# Designing a minibinder against a bacterial reactive intermediate/imine deaminase

The target is a bacterial reactive intermediate/imine deaminase, from a family that hydrolyses reactive by-products of amino acid metabolism.

Target sequence: MVAGELVFTSGQIGIDPKTSEMVEGGFEAQAEQVLRNLAAVLEAAGSDMSQVLKTTVFLADMDDFNKMNEIYRRHFKEDPPARSTVQVARLPRNARIEIEAVALVRK

The starting binder had 67 residues: MRPVRVTVRARREGENYRVSIVIEASGRRAETEDVMPAEELEDDIEALRNKARKAGPRMRLAVSIED

Predicted complex (target, then binder):
């Protein structure tokens, strides 16, 4: 969704866009796919990962925080967005991780 | 076109800060709240300042920290 100078993404989960299935391989595979899906949605909306101002990361289990952080850092290197991380009781499709973002439209 | 407004408000809460970030433009608004240590808050603010510098007049950043 684009609103003037901002893009608001829906929460992304680890669904492989080619198969429409949750990726196999556990938390790490889901986190990688979430971040790739996020990048693709931002590009389609005229933005990109470098334009992200804020992310919210939803975890099914906070014990995955360190794994999440390690993978997340590889996708947000320079001037990373402000981040909130929240544990929730359950995510759609029994996902282990969901990320939503607010970004600037790329000029 | 009106700039994107990003407002960071932080209030000290023990050894951490309670931080509110509001991002708004064109009638749309996102607001989050989190609790974080000072180092994380400073890193977030610096990153937002760099993004504001690159965005120029398209983004206005306001930061308020209450110790």
């Amino acid at each position: 969704m684009v609103a003037g100078e901002l893009v608001f993404t829906s929460g992304q989960i680890g669904i492989d866009p080619k198969t429409s299935e949750m990726v196999e391989g556990g938390f790490e595979a889901q986190a990688e796919q979430v971040l790739r899906n996020l990048a693709a949605v931002l590009e389609a909306a005229g933005s990109d990962m470098s334009q992200v101002l804020k992310t919210t990361v939803f975890l099914a289990d906070m014990d995955d925080f360190n794994k999440m952080n390690e993978i997340y850092r590889r996708h947000f290197k320079e001037d990373p967005p402000a981040r909130s991380t929240v544990q929730v009781a359950r995510l759609p499709r029994n996902a282990r991780i969901e990320i939503e973002a607010v970004a600037l439209v790329r000029k | 076109m009106r700039p994107v407004r990003v407002t960071v408000r932080a209030r000290r809460e023990g050894e951490n800060y309670r931080v509110s970030i509001v991002i708004e433009a064109s009638g749309r608004r996102a607001e989050t709240e989190d609790v974080m240590p000072a180092e994380e808050l400073e890193d977030d603010i610096e990153a937002l300042r760099n993004k504001a510098r690159k965005a120029g007049p398209r983004m206005r950043l306001a930061v308020s920290i209450e110790d």

The site on the target comprises strand residues, including L6, F8, L53, K54 and A82 to V86, bordered by both chain ends and the D79–P81 loop. All structures and effects on binding described here were computed, not measured. Each step made two substitutions in the working design, the best binder so far, and was judged against it.

## Step 1: R28Y/N50R

Binder R28, on strand 3, touched target A3 and F8, while helical N50 hydrogen-bonded to target D79. Predicted binding was reduced. The variant could not be placed reliably, leaving the cause unclear.

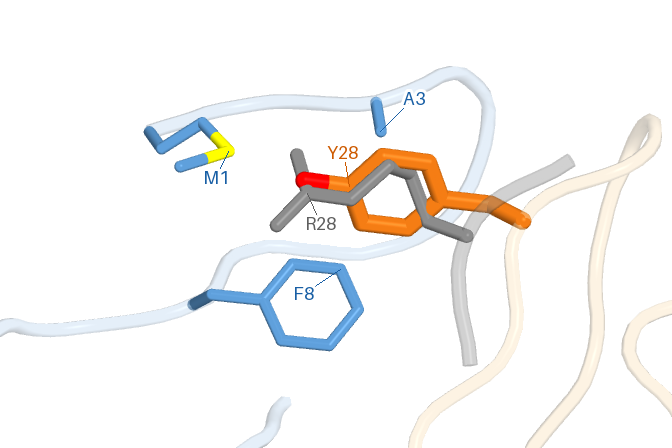
R28Y near target M1, A3 and F8, with the old side chain gray, the new one orange and target residues blue. Dashes in these pictures mark polar contacts in a single prediction; the text follows the consensus of the predictions, so the two can differ.

## Step 2: I21T/E40L

I21, on strand 2, lay against target K54; helical E40 had no stable contact. The pair reduced predicted binding. T21 only grazed K54 and L40 stayed uninvolved, so losing nonpolar surface against the lysine may have mattered.

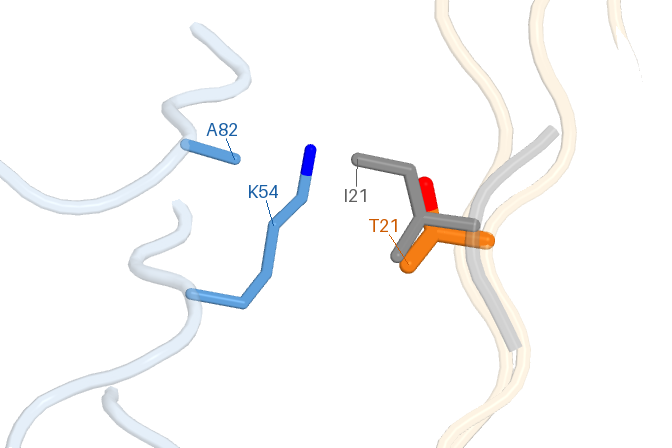
I21T with target K54 and A82.

## Step 3: D44G/L48F

In the helix, D44 rested on target A82 and L48 brushed target L53. Predicted binding was reduced. F48 reached both target residues, but G44 lost its contact and binder R28 left target F8. Glycine may also have loosened the helix.

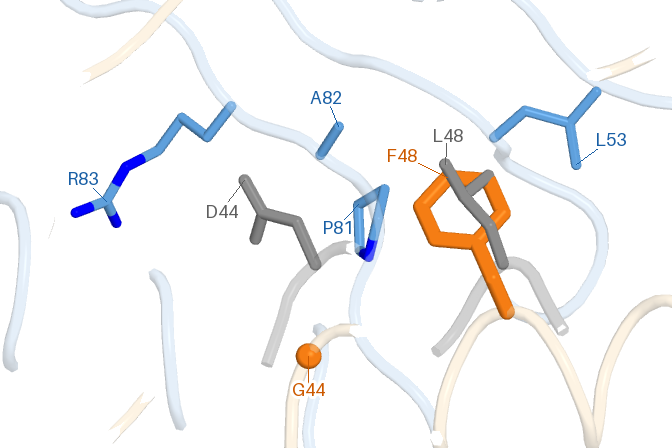
L48F and D44G with target L53, P81, A82 and R83.

## Step 4: R28E/D44E

R28 contacted target A3 and F8, and D44 contacted target A82. These substitutions reduced predicted binding. Both glutamates kept those partners, and E44 added a hydrogen bond to the target's R83 backbone, so the contacts do not explain the loss.

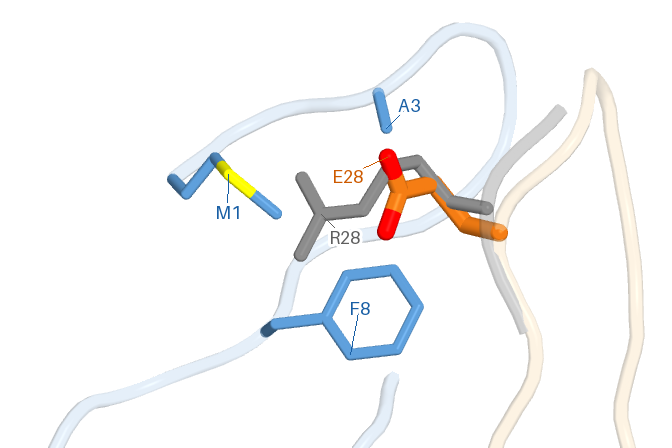
R28E with target M1, A3 and F8.

## Step 5: V4L/R58Y

V4, on strand 1, met target E5, L6 and L104. Loop residue R58 formed a salt bridge with target E5, hydrogen-bonded to the V105 backbone and touched K107. Predicted binding was greatly reduced, and no dependable complex emerged. Tyrosine cannot form that salt bridge, though leucine's extra bulk could also have contributed.

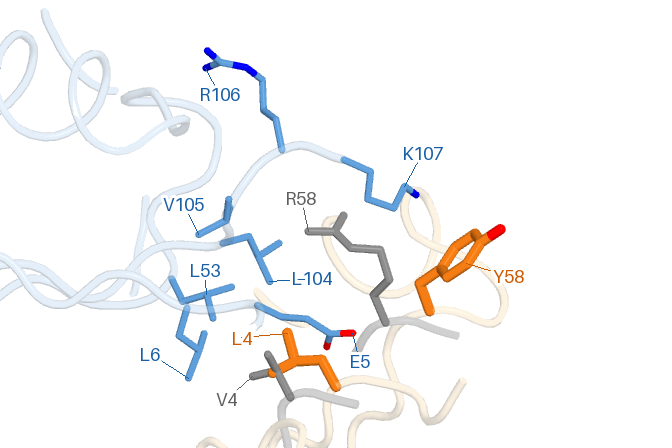
V4L and R58Y with target E5, L6, L104, V105 and K107.

## Step 6: A47N/R58K

Helical A47 touched target D79, and R58 engaged target E5, V105 and K107. Predicted binding was greatly improved, and this became the working design.

N47 reached target P80 as well as D79, while K58 kept only the V105 bond. Binder S26 and D34 gained hydrogen bonds to target E5 and S84, respectively. Asparagine's longer reach along the loop may have helped, but its effect was not isolated.

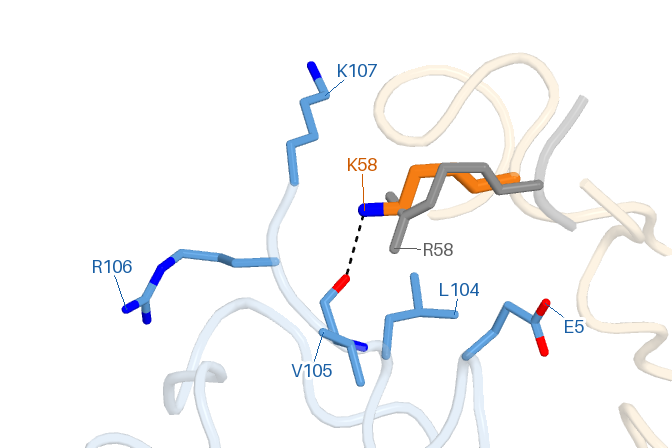
R58K with target E5, V105 and K107.

## Step 7: R28Y/K58R

R28 lay on target A3 and F8, and K58 bonded to the target's V105 backbone. The result was sharply reduced predicted binding. Y28 kept both contacts and R58 regained target E5 and K107, although binder S26 lost its bond to E5. These small shifts poorly explain so large a drop.

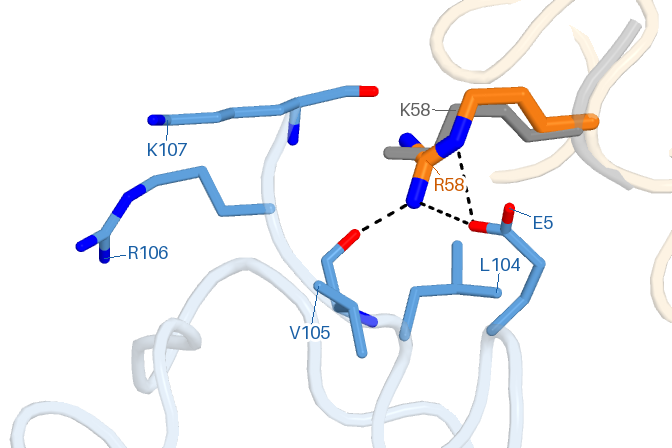
K58R with target E5, V105 and K107.

## Step 8: N47F/L48V

N47 contacted target D79 and P80, while L48 skimmed target L53. Predicted binding was greatly reduced, with the binder's position left uncertain. An aromatic ring may fit poorly beside this acidic loop, and valine is less comfortable in a helix than leucine.

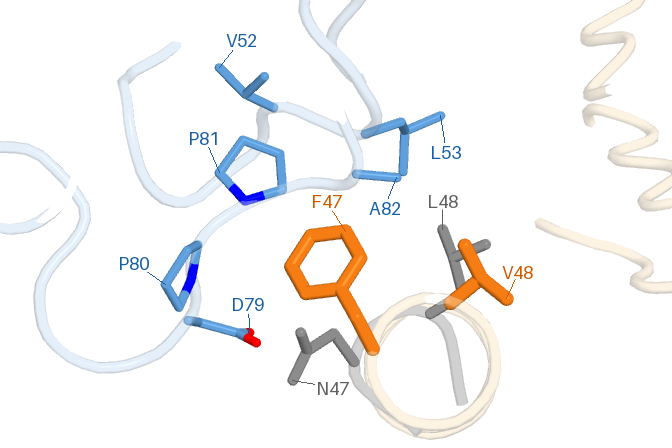
N47F and L48V with target L53 and D79 to A82.

## Step 9: D44N/K58R

D44 sat against target A82, and K58 bonded to target V105. Predicted binding was improved, so both substitutions were carried forward.

N44 added a hydrogen bond to the target's R83 backbone, binder N47 gained one to the P81 backbone, and binder L48 reached A82. R58 recovered its salt bridge to target E5, though close to the like-charged K107. Unlike aspartate, asparagine can donate hydrogen bonds, which may suit this stretch of backbone. K58R also appeared in step 7, so restoring arginine did not guarantee a gain.

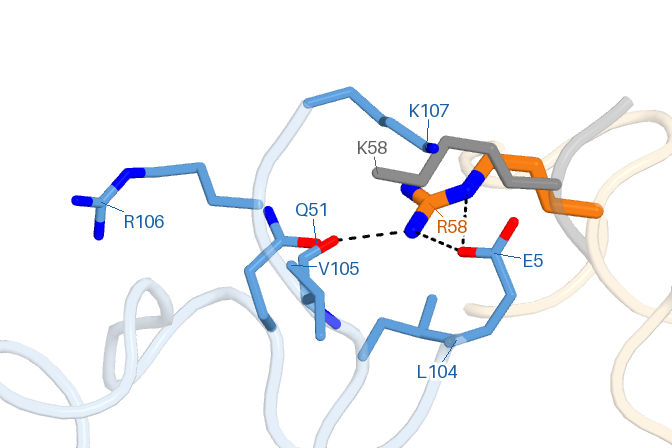
K58R with target E5, Q51, V105 and K107.

## Step 10: N44L/R58K

N44 engaged target A82 and R83; R58 engaged target E5, V105 and K107. This pair strongly reduced predicted binding. L44 kept only A82 and K58 only V105, while binder N47 lost its bond to target P81. Losing the two backbone bonds is a plausible cause.

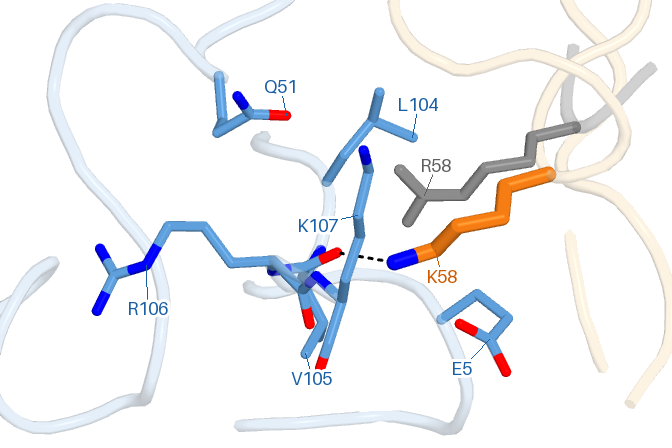
R58K with target E5, Q51, V105 and K107.

## Step 11: R28M/R58Q

R28 touched target M1, A3 and F8, while R58 reached target E5, V105 and K107. Predicted binding was reduced. M28 retained only F8 and Q58 merely grazed K107, suggesting that the shorter, neutral side chains gave up useful contacts.

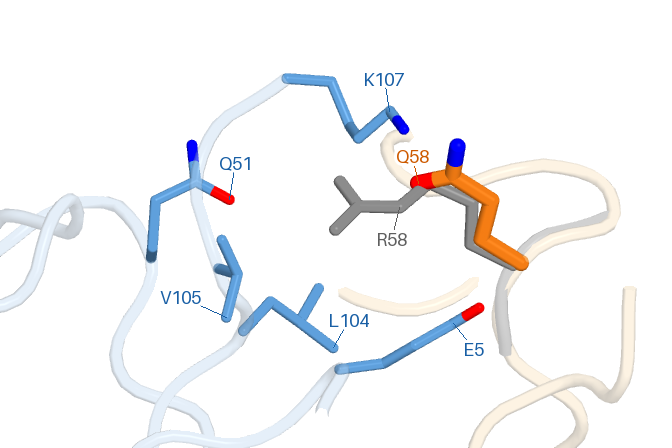
R58Q with target E5, V105 and K107.

## Step 12: V35L/M59I

V35, on strand 3, had no stable target contact; M59, on strand 4, lay against target L53. Predicted binding was improved, giving a new working design. L35 remained off the interface and I59 still met L53, so the contacts offer no explanation. Isoleucine's preference for strands may have steadied the binder.

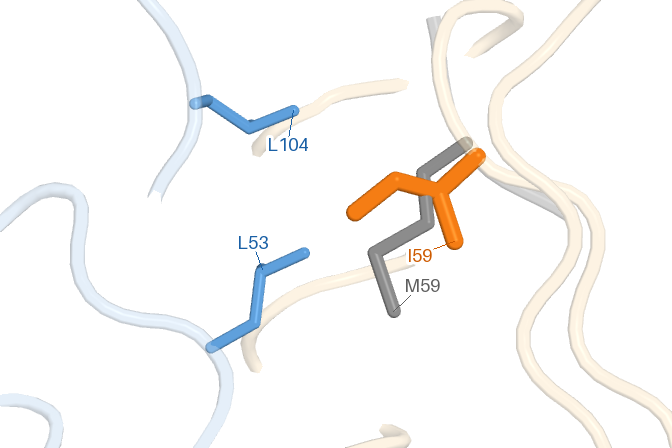
M59I with target L53 and L104.

## Step 13: R2K/I21M

Loop residue R2 brushed target M1 and A3, and I21 rested on target K54. Predicted binding was greatly reduced. K2 made no lasting contact. M21 still touched K54, but binder T32 and N47 lost their bonds to target K54 and P81, perhaps because the interface shifted.

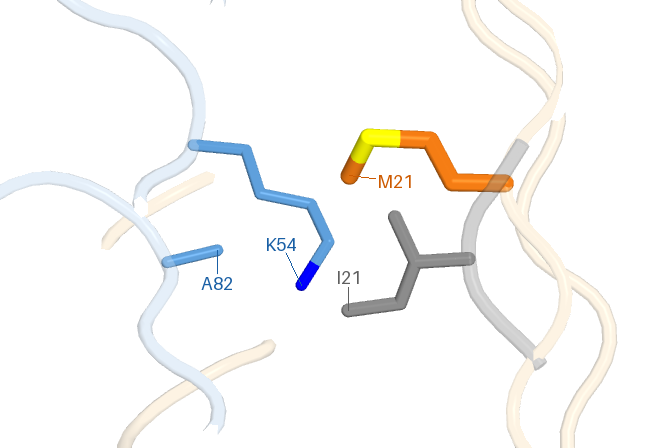
I21M with target K54 and A82.

## Step 14: I21T/D34Q

I21 contacted target K54, and D34, on strand 3, hydrogen-bonded to target S84. Together the substitutions greatly reduced predicted binding. Both contacts survived, leaving the loss unexplained, although this was another setback involving replacement of I21.

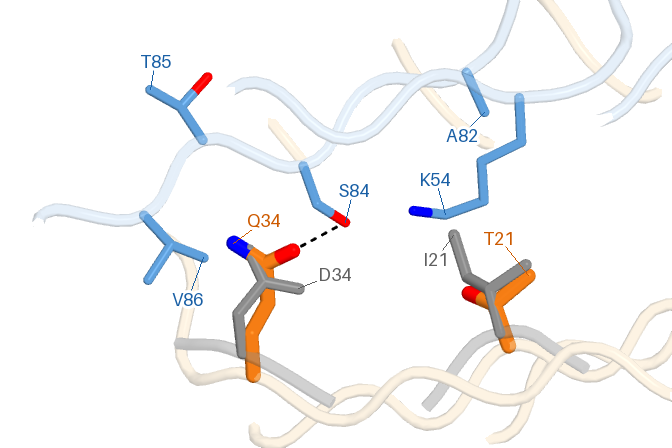
D34Q and I21T with target K54, A82 and S84.

## Step 15: V4E/M36Q

V4 lay against target L6, whereas M36, on strand 3, had no stable contact. Predicted binding was sharply reduced, and no reliable arrangement was found. A carboxylate may be unwelcome beside the target's nonpolar L6 and acidic E5.

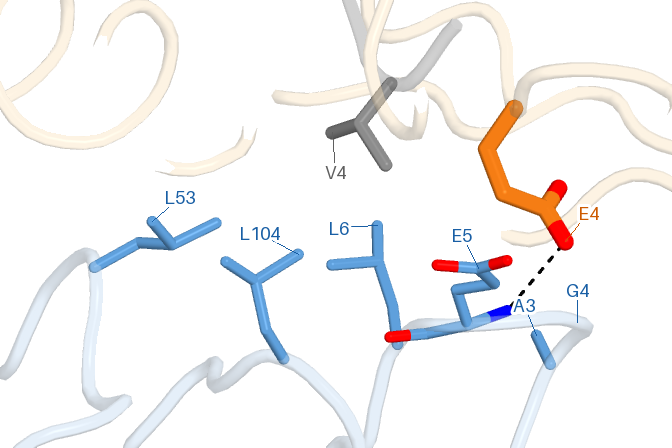
V4E with target E5, L6, L53 and L104.

## Step 16: R2M/V4L

R2 skimmed target M1 and A3, and V4 touched target L6. Predicted binding was greatly reduced. M2 had no lasting contact. L4 kept L6, but binder I23, A25 and R28 lost target L53, L6 and F8, respectively. The larger leucine may have pushed these surfaces apart.

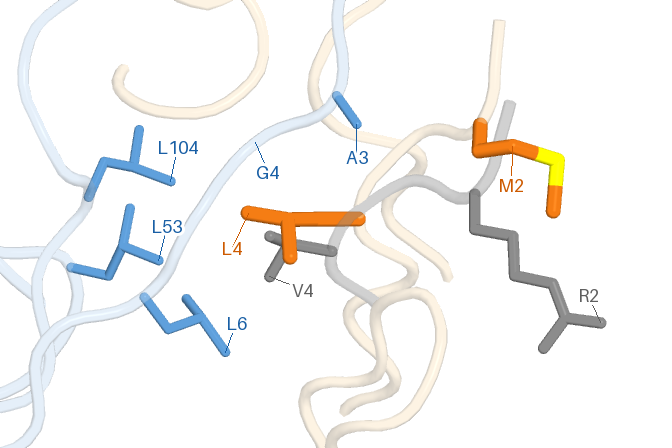
V4L with target L6, L53 and L104.

## Step 17: N44A/N47A

N44 touched target A82 and bonded to the R83 backbone; N47 touched target P80 and P81 and bonded to the P81 backbone. The alanines greatly reduced predicted binding, and the complex could not be modelled with confidence. Removing both amides probably cost the helix an anchor.

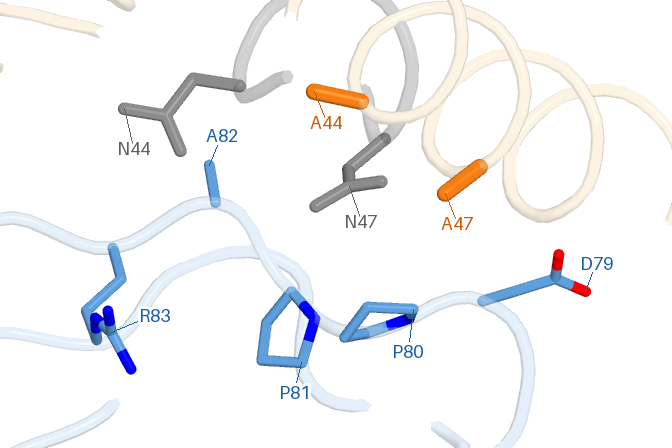
N47A and N44A with target D79 to R83.

## Step 18: N44L/R58K

N44 still engaged target A82 and R83, while R58 now touched target L104 and K107 and bonded to V105. As in step 10, predicted binding was greatly reduced, this time without a trustworthy binding arrangement. Since R58K had been part of the gain in step 6, losing the N44 amide is the likelier cause, though unproven.

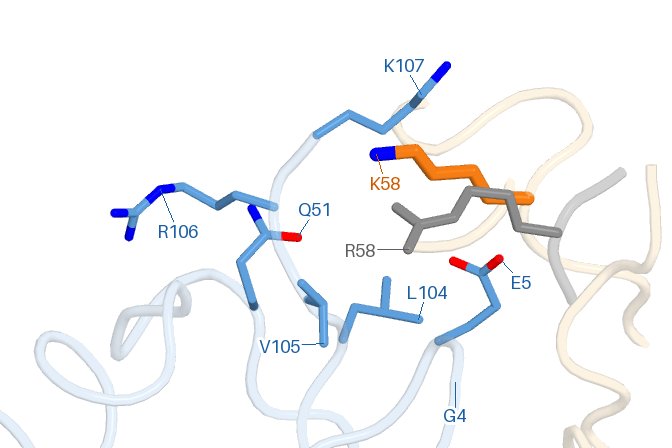
R58K with target L104, V105 and K107.

## The final design

The best design came from step 12 and carried V35L/D44N/A47N/M59I relative to the start. Its predicted binding was greatly improved, and its interface was modelled confidently.

Final sequence: MRPVRVTVRARREGENYRVSIVIEASGRRAETEDLMPAEELEDNIENLRNKARKAGPRIRLAVSIED

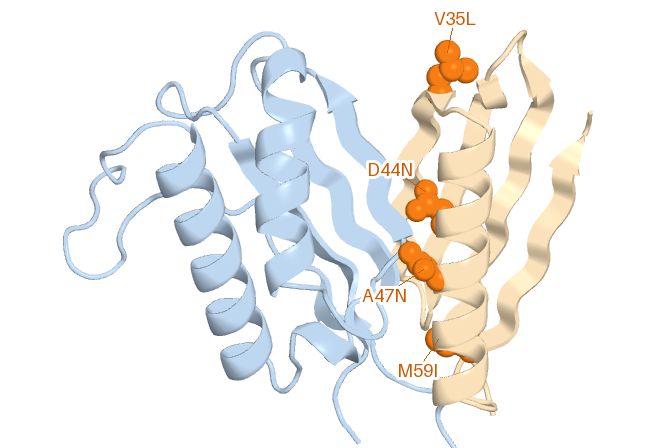
The final complex, with the target pale blue, the binder pale orange and side chains that differ from the start as orange spheres.

## What this target wants

The predictions favor asparagines at binder positions 44 and 47, bonding to the target backbone at R83 and P81. Nearby, binder K51 and K54 offer positive charge to target D79, although neither was varied.

They also favor compact nonpolar side chains: binder V4 and A25 against target L6, I21 against target K54, I23 against target L6, L53 and V102, and I59 against target L53. Binder T32 and D34 add hydrogen bonds to target K54 and S84. Arginine was retained at binder position 28, over target F8, and at 58, bonding to the target's V105 backbone, where lysine also served in one improved design.

The changes to avoid are those that accompanied weaker predicted binding: a larger or charged residue at binder position 4, replacement of I21 or R28, nonpolar residues in place of either asparagine, and tyrosine or glutamine at 58. Because every substitution came with a partner, these preferences remain inferences.